Client: The target is a response regulatory domain-containing protein: MVNAKIMIVEDSPTILRNITDLLQNEGYETITAIDGEEALEKAVRENPDLIVLDVILPKKNGFQVCRQLKTSPATQDIKILMMTSKSQDSDRFWGIKQGADDYMTKPYEDQELSENITKLLQ

The starting nanobody, numbered sequentially along its chain, is: QLQLVESGGGLVQAGGSMRLSCAASGFSDIIWDGWHRQAPGKQRELVAKIFSGGTKYDDSVKGRFTISRDNTKNTVYLQMNSLKVEDTAVYYCAAALLEGGRIAEYWGQGTQVTVSS

Folding the sequences together gives this model.
């Protein structure tokens, strides 16, 4: 069974709950954050194996969060799956520039999210 | 003012043990500590880290090295057992904290560990 710890960074309570429930049902330990500053703090304190990171966030957006995590030796090994709602080509390009490990577009199927997470954790 | 100071390095025979210490002065809120090493001609690599949720180790040292922290002394340790020649490197400690909503990192100057056969 999977022992990985995943942080979900999402300011929508409904989306956050849906992703949390999905991942917990699959046996992952989960941590949550509702803005970019909370995400940075918890990433350093808890050192999850992977972060599901929404692009649009209060305080610091997902691109800023990704850049800080990937440039810090404390957190640079954490896998980052970026989530975006539109402008897919420009968001994908900017996310790659910030060091994201992969990208997904909303809306998505639960199975698509689960498969991408499994692939990144291998 | 803000300093990390490594100690405990030196020469040791293969199969031996050594403990490195990293004393932090001037810090109030360290939330992550790590040990890195750099062999000649190689990139610096993470060896072990300690954080609120636990510890993690590079595969090459797992089972041989142990990281621990004494919060009363603000000191992190790396206990190295069953040392191999390939463990020869300069060992650096690092600490991370949050400053103004950003991750701030500090590094020691490094201590040489030489493992002879």
């Amino acid at each position: 069974m999977v022992n990985a710890k995943i942080m979900i960074v999402e300011d929508s309570p409904t989306i956050l709950r849906n992703i949390t429930d999905l991942l917990q049902n699959e046996g992952y330990e989960t941590i949550t954050a509702i803005d970019g500053e909370e995400a940075l703090e918890k990433a350093v304190r808890e050192n999850p194996d992977l972060i599901v990171l929404d692009v649009i966030l209060p305080k610091k957006n997902g691109f800023q969060v990704c850049r800080q995590l990937k440039t810090s030796p404390a957190t640079q090994d954490i896998k980052i799956l970026m989530m975006t709602s539109k402008s897919q080509d420009s968001d994908r390009f900017w996310g790659i520039k910030q060091g994201a490990d992969d990208y997904m577009t909303k809306p998505y199927e639960d199975q698509e999210l689960s498969e991408n997470i499994t692939k990144l954790l291998q | 003012q803000l300093q990390l100071v490594e100690s405990g390095g030196g020469l040791v025979q293969a199969g031996g043990s050594m403990r490195l210490s990293c004393a932090a002065s001037g810090f109030s809120d360290i939330i992550w500590d790590g040990w890195h090493r750099q062999a000649p001609g190689k990139q610096r690599e993470l060896v072990a880290k300690i954080f609120s949720g636990g510890t993690k180790y590079d595969d090459s040292v797992k089972g041989r090295f142990t990281i621990s922290r004494d919060n009363t002394k603000n000191t992190v340790y790396l206990q190295m057992n069953s040392l191999k020649v390939e463990d020869t490197a300069v060992y650096y400690c690092a600490a991370a904290l949050l400053e103004g909503g950003r991750i701030a990192e500090y590094w020691g100057q490094g201590t040489q560990v030489t493992v002879s056969s």

Consultant: All structures and outcomes here are computed predictions, and none is a measurement.

Client: What is the net effect on binding of W32P/K56E/G101R?

Consultant: A large predicted loss, with no reliable binding pose. In the starting design, our reference, binder W32 hydrogen-bonds to the backbone of target A74, and binder K56 forms a salt bridge with target D49. Proline cannot donate that hydrogen bond, and glutamate would plausibly repel the aspartate.

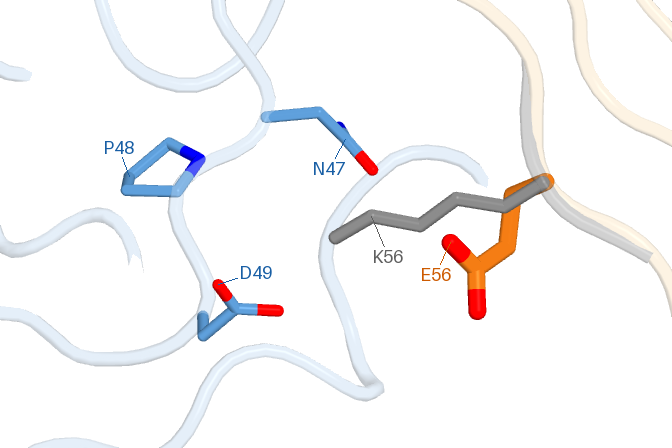
K56E on the reference pose, with the old side chain gray, the new one orange and target N47, P48 and D49 blue. Each close-up shows one of several predicted models, with close polar atoms joined by dashes; a bond that most other predictions lack is treated as absent in the text.

Client: Would the S52Y/A96L/I103L variant lose grip on the target?

Consultant: Yes, its predicted grip loosens greatly, and its placement is uncertain. In the reference, binder S52 pairs backbones with target R45, while binder I103 rests on target V44 and S72. Extra bulk at 52 or 96, or different branching at 103, may spoil the fit.

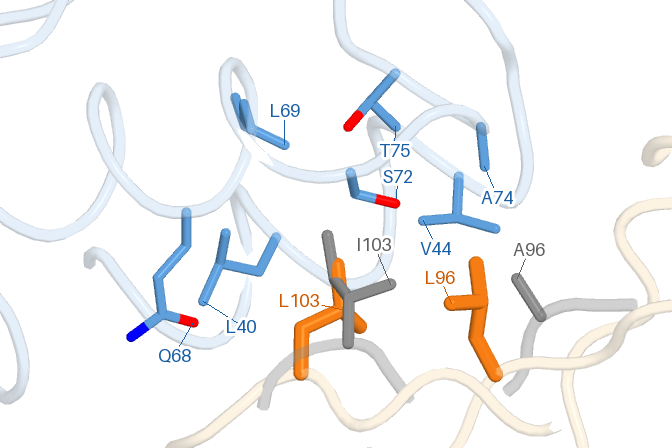
I103L and A96L, with target L40, V44, S72 and A74.

Client: After W32P/R102G/E105D, does it bind more or less avidly?

Consultant: Far less avidly, the predictions suggest, and no dependable pose emerges. Glycine removes the side chain that lies against target Q68, while proline removes the ring touching target V44 and A74 and may distort CDR1. The trial cannot separate these effects from shortening binder E105.

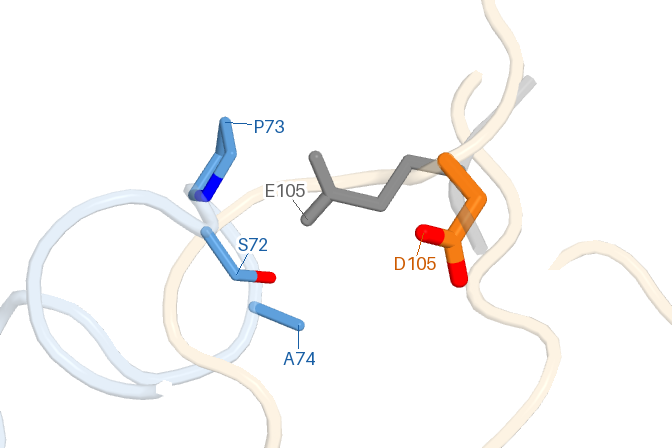
E105D on the reference pose, with target S72, P73 and A74.

Client: Is I31L/R102E/E105D favourable or unfavourable for binding?

Consultant: Favourable, as modelled, and it becomes the reference. Binder L31 keeps the contacts with target V44 and R45, and binder E102 still meets target Q68. Binder D105 retains the hydrogen bond to target S72 but loses the one to A74. A salt bridge appears between binder D29 and target R45, which may help, though no single mutation can take the credit.

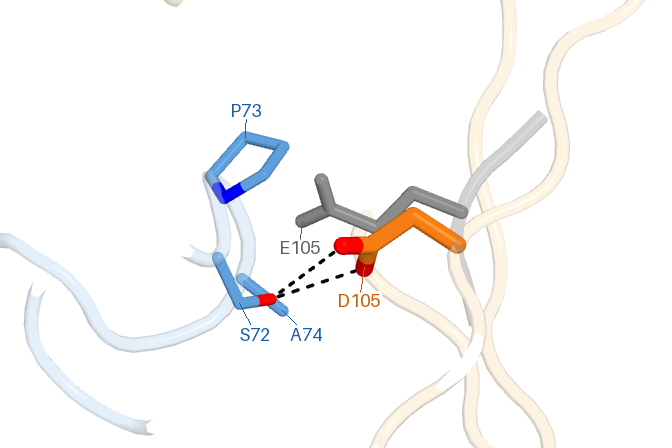
E105D, with target S72, P73 and A74.

Client: What does W32V/E102L/I103W do to binding overall?

Consultant: It brings a large predicted loss, without a trustworthy pose. Binder W32 has no stable contact in this reference, whereas binder I103 nestles against target L40, V44 and S72. Tryptophan may be too large for that spot.

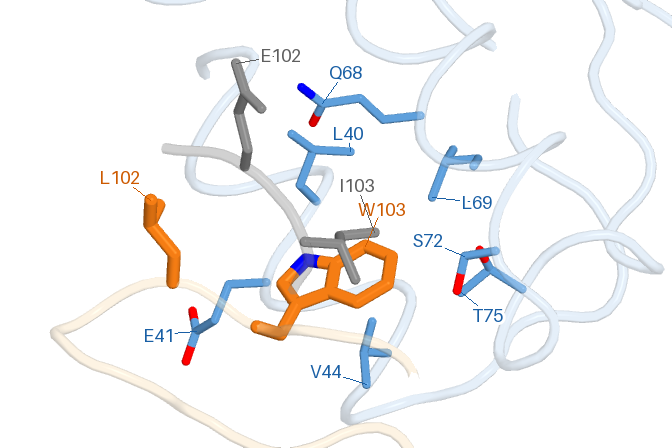
I103W and E102L, with target L40, V44, Q68 and S72.

Client: Would L98I/G101Q/I103S loosen the grip?

Consultant: Yes, a much looser grip is predicted, with no clear placement. Serine at 103 offers little to nonpolar target L40 and V44. Binder G101 also hydrogen-bonds through its backbone to target K60, an arrangement that may need glycine's flexibility.

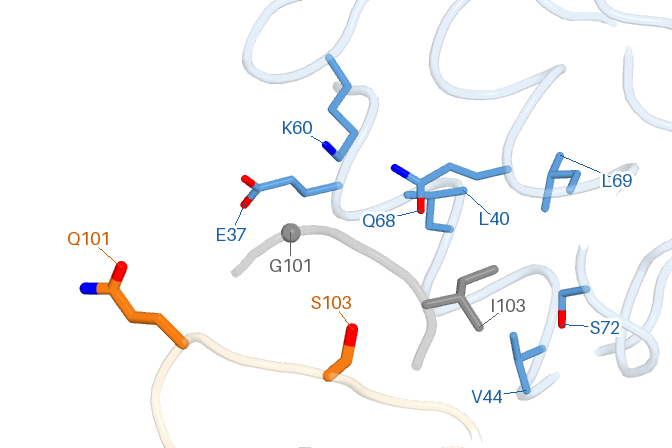
I103S and G101Q on the reference pose, with target L40, V44, K60 and Q68.

Client: Is binding more or less avid with L31H/D33M/F51K?

Consultant: Much less avid, by prediction. Binder H31 only grazes target V44, where leucine covers both V44 and R45. Binder K51 still reaches target E46 and N47, but brings a positive charge near target K5, a likely repulsion. Neighbouring binder S52 loses its backbone bond to target R45.

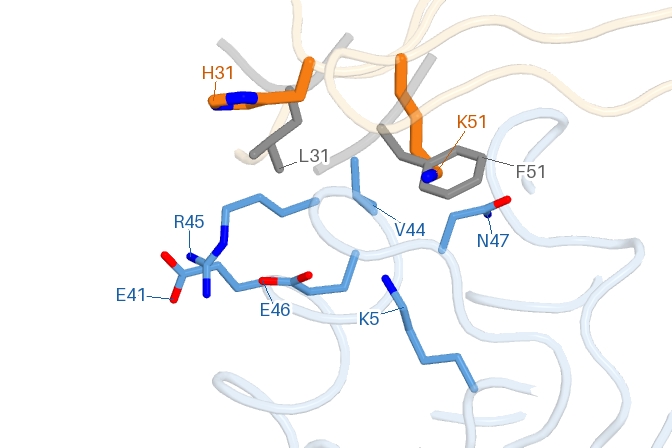
F51K and L31H, with target K5, V44, R45, E46 and N47.

Client: Does F51D/K56S/D105L favour binding?

Consultant: It is predicted to be strongly unfavourable, and the pose is unresolved. Leucine at 105 cannot make aspartate's hydrogen bond to target S72. Aspartate at 51 replaces a ring with a negative charge that target E46 may repel.

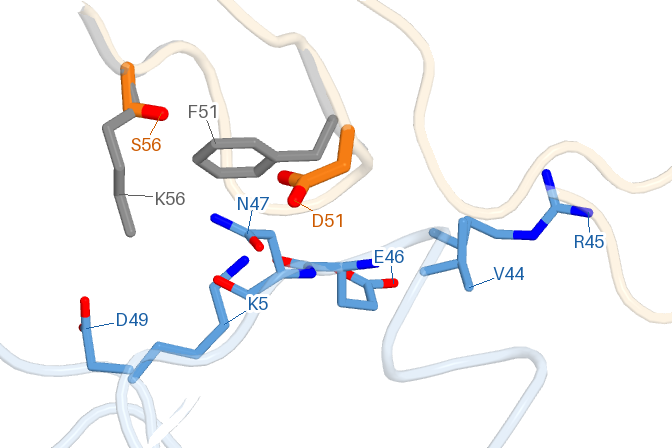
F51D and K56S on the reference pose, with target E46, N47 and D49.

Client: What is the net effect of L31M/D33V/E102L?

Consultant: A predicted gain in binding, making this the reference. Binder M31 adds target E41 to its contacts, and binder L102 lies against target K60 as well as Q68. Binder V33 gives up aspartate's contact with target A74, while binder W32 settles onto target P73 and A74. The broader packing may explain the gain.

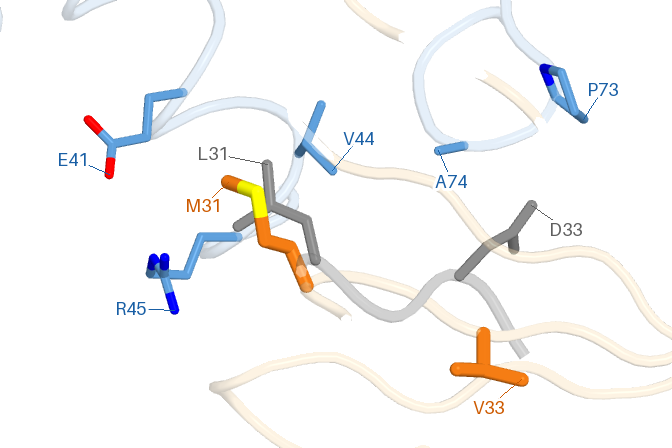
L31M and D33V, with target E41, V44, R45 and A74.

Client: Would a W32V/K49Y/G100W variant lose its hold?

Consultant: Yes, its modelled hold weakens sharply. Binder V32 touches target V44 instead of P73 and A74. Binder Y49 leans on target A74 but lacks lysine's hydrogen bond to target N47, and the salt bridge from binder K56 to target D49 disappears. Binder W100 finds no lasting contact to compensate.

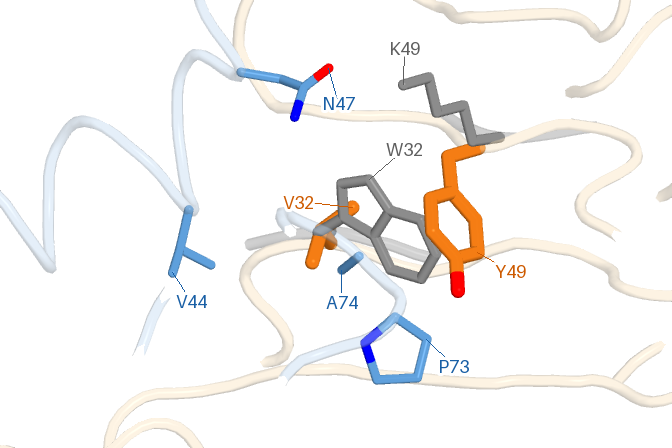
W32V and K49Y, with target V44, N47, P73 and A74.

Client: Does F51E/G101I/I103L bind more or less avidly?

Consultant: Far less avidly in the predictions, which give no firm pose. Binder I103 fits among target L40, V44, Q68, L69 and S72, so even leucine's different shape may matter. An acid near target E46, or losing the binder's glycine, could equally be responsible.

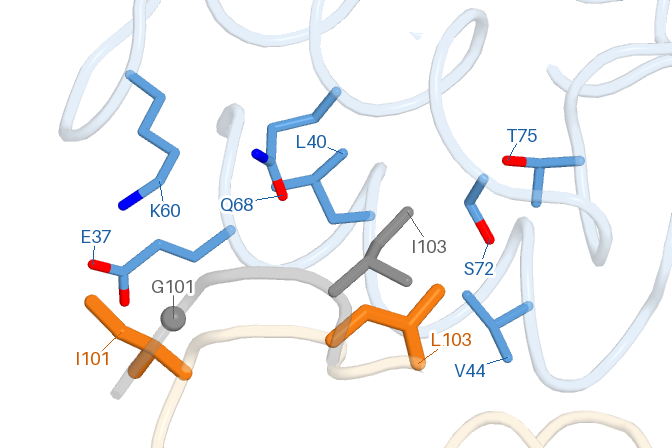
I103L and G101I on the reference pose, with target L40, V44, K60 and Q68.

Client: Is M31E/L102F/I103W favourable or unfavourable?

Consultant: Very unfavourable for predicted binding, and the nanobody shifts position. Binder W103 lies against target E41, V44 and R45, away from most of isoleucine's partners, which suggests it does not fit their pocket. Binder F102 loses touch with target K60 and Q68. A salt bridge from binder E31 to target R45 does not rescue the variant.

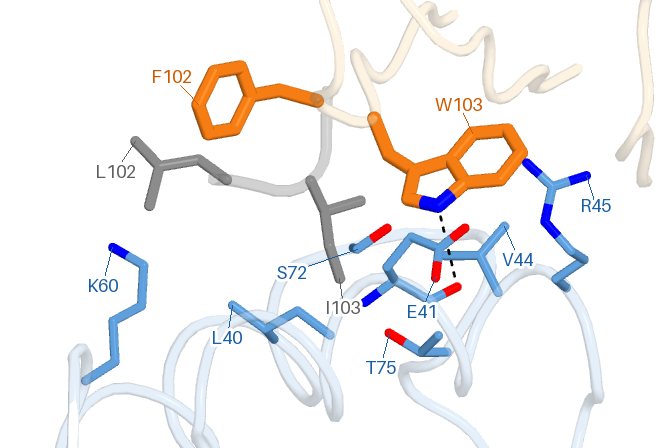
I103W and L102F, with target E41, V44, R45 and K60.

Client: On balance, how does M31L/L98I/L102E affect binding?

Consultant: A net gain is predicted, so this becomes the reference. Binder E102 now forms a salt bridge with target K60, where leucine only packs, and still touches target Q68. Binder L31 gives up target E41, and binder I98 keeps target L40 and E41 but not V44. Binder W32 and S52 gain hydrogen bonds to target N47 and E46, respectively. These polar gains may outweigh the lost packing.

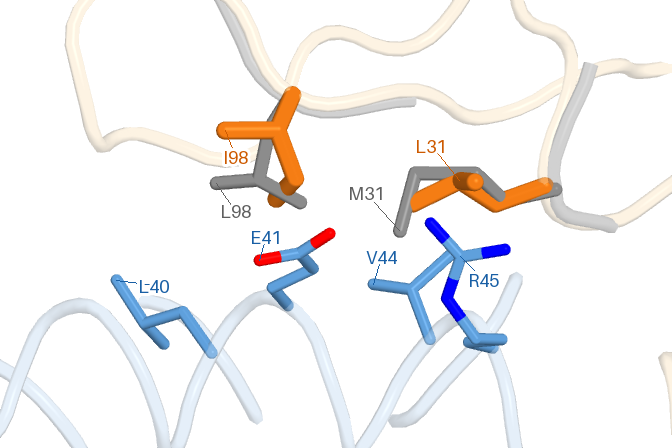
M31L and L98I, with target L40, E41, V44 and R45.

Client: Would I98L/G101R/E102R weaken the grip?

Consultant: Yes, the computed grip is far weaker. Binder R101 gains a salt bridge with target E37, but the charge reversal at 102 removes the one with target K60. Binder L98 lacks isoleucine's contact with target L40, and binder I103 loses its backbone bond to target Q68, suggesting that CDR3 sits less well.

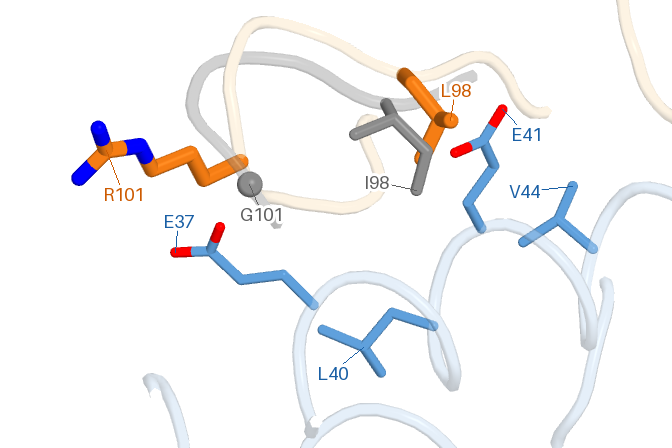
G101R and I98L, with target E37, L40, E41 and V44.

Client: After D29G/W32P/F51I, is binding more or less avid?

Consultant: Much less avid, as modelled. Binder P32 merely brushes target V44 and R45, losing tryptophan's contacts with target N47, P73 and A74. Binder I51 keeps target N47 but not E46, and binder L31 loses its packing too. Binder D29 scarcely reaches target R45 in the reference, so its removal probably matters less.

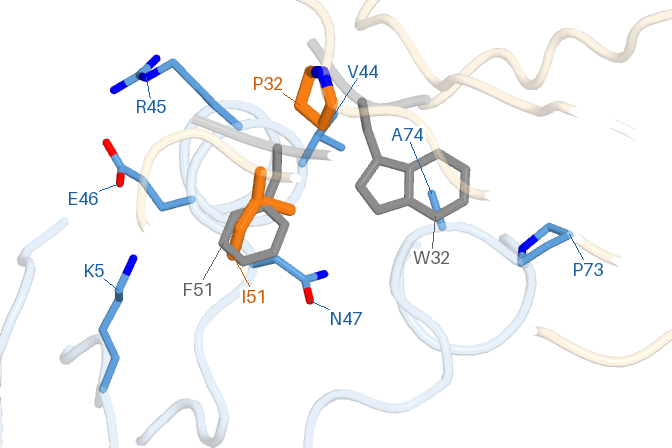
F51I and W32P, with target E46, N47, P73 and A74.

Client: Is W32Y/I98N/D105W favourable for binding?

Consultant: No, the prediction is strongly unfavourable. Binder Y32 and W105 both touch target V44 and A74, but the respective hydrogen bonds to target N47 and S72 are gone. Binder N98 loses target L40, and binder I103 loses its backbone bond to target Q68. The new aromatic contacts apparently cannot cover those losses.

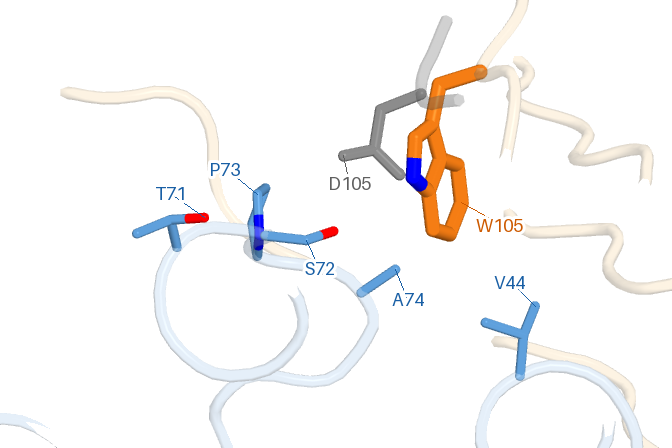
D105W, with target V44, S72, P73 and A74.

Client: Which design is best overall?

Consultant: The one carrying I31L/D33V/L98I/R102E/E105D, predicted to bind far better than the start: QLQLVESGGGLVQAGGSMRLSCAASGFSDILWVGWHRQAPGKQRELVAKIFSGGTKYDDSVKGRFTISRDNTKNTVYLQMNSLKVEDTAVYYCAAALIEGGEIADYWGQGTQVTVSS

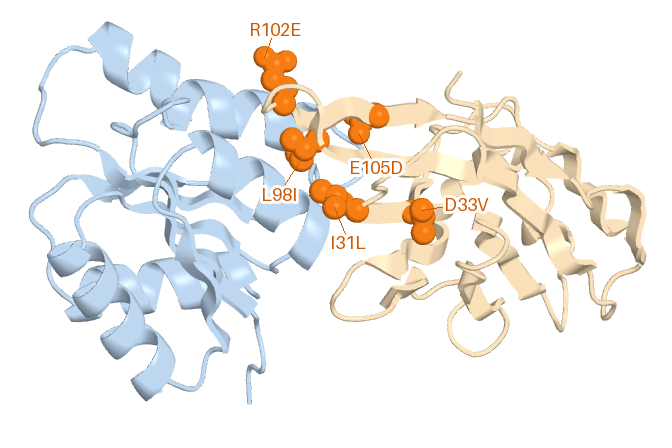
The final complex, with the target pale blue, the binder pale orange and side chains that differ from the start as orange spheres.

Client: What does this target want from a binder?

Consultant: Every trial combines mutations, so individual preferences are inferences. The predictions favour aliphatic side chains over target L40 and V44: isoleucine at binder 103, leucine or methionine at 31, and isoleucine or leucine at 98. They also favour binder W32 against target P73 and A74, and binder F51 against target E46 and N47.

Around that packing, they favour matched polar partners. Binder S52 bonds to target R45 and E46, binder K49 and K56 pair with target N47 and D49, and binder D105 bonds to target S72. At binder 102, glutamate complements target K60, though leucine also appears in an improved design.

The predictions argue against a positive charge at binder 102, either charge at 51, and polar residues or oversized rings in the aliphatic positions. Every variant replacing binder W32, F51, G101 or I103 fares far worse, even with similar side chains, so they favour keeping those residues.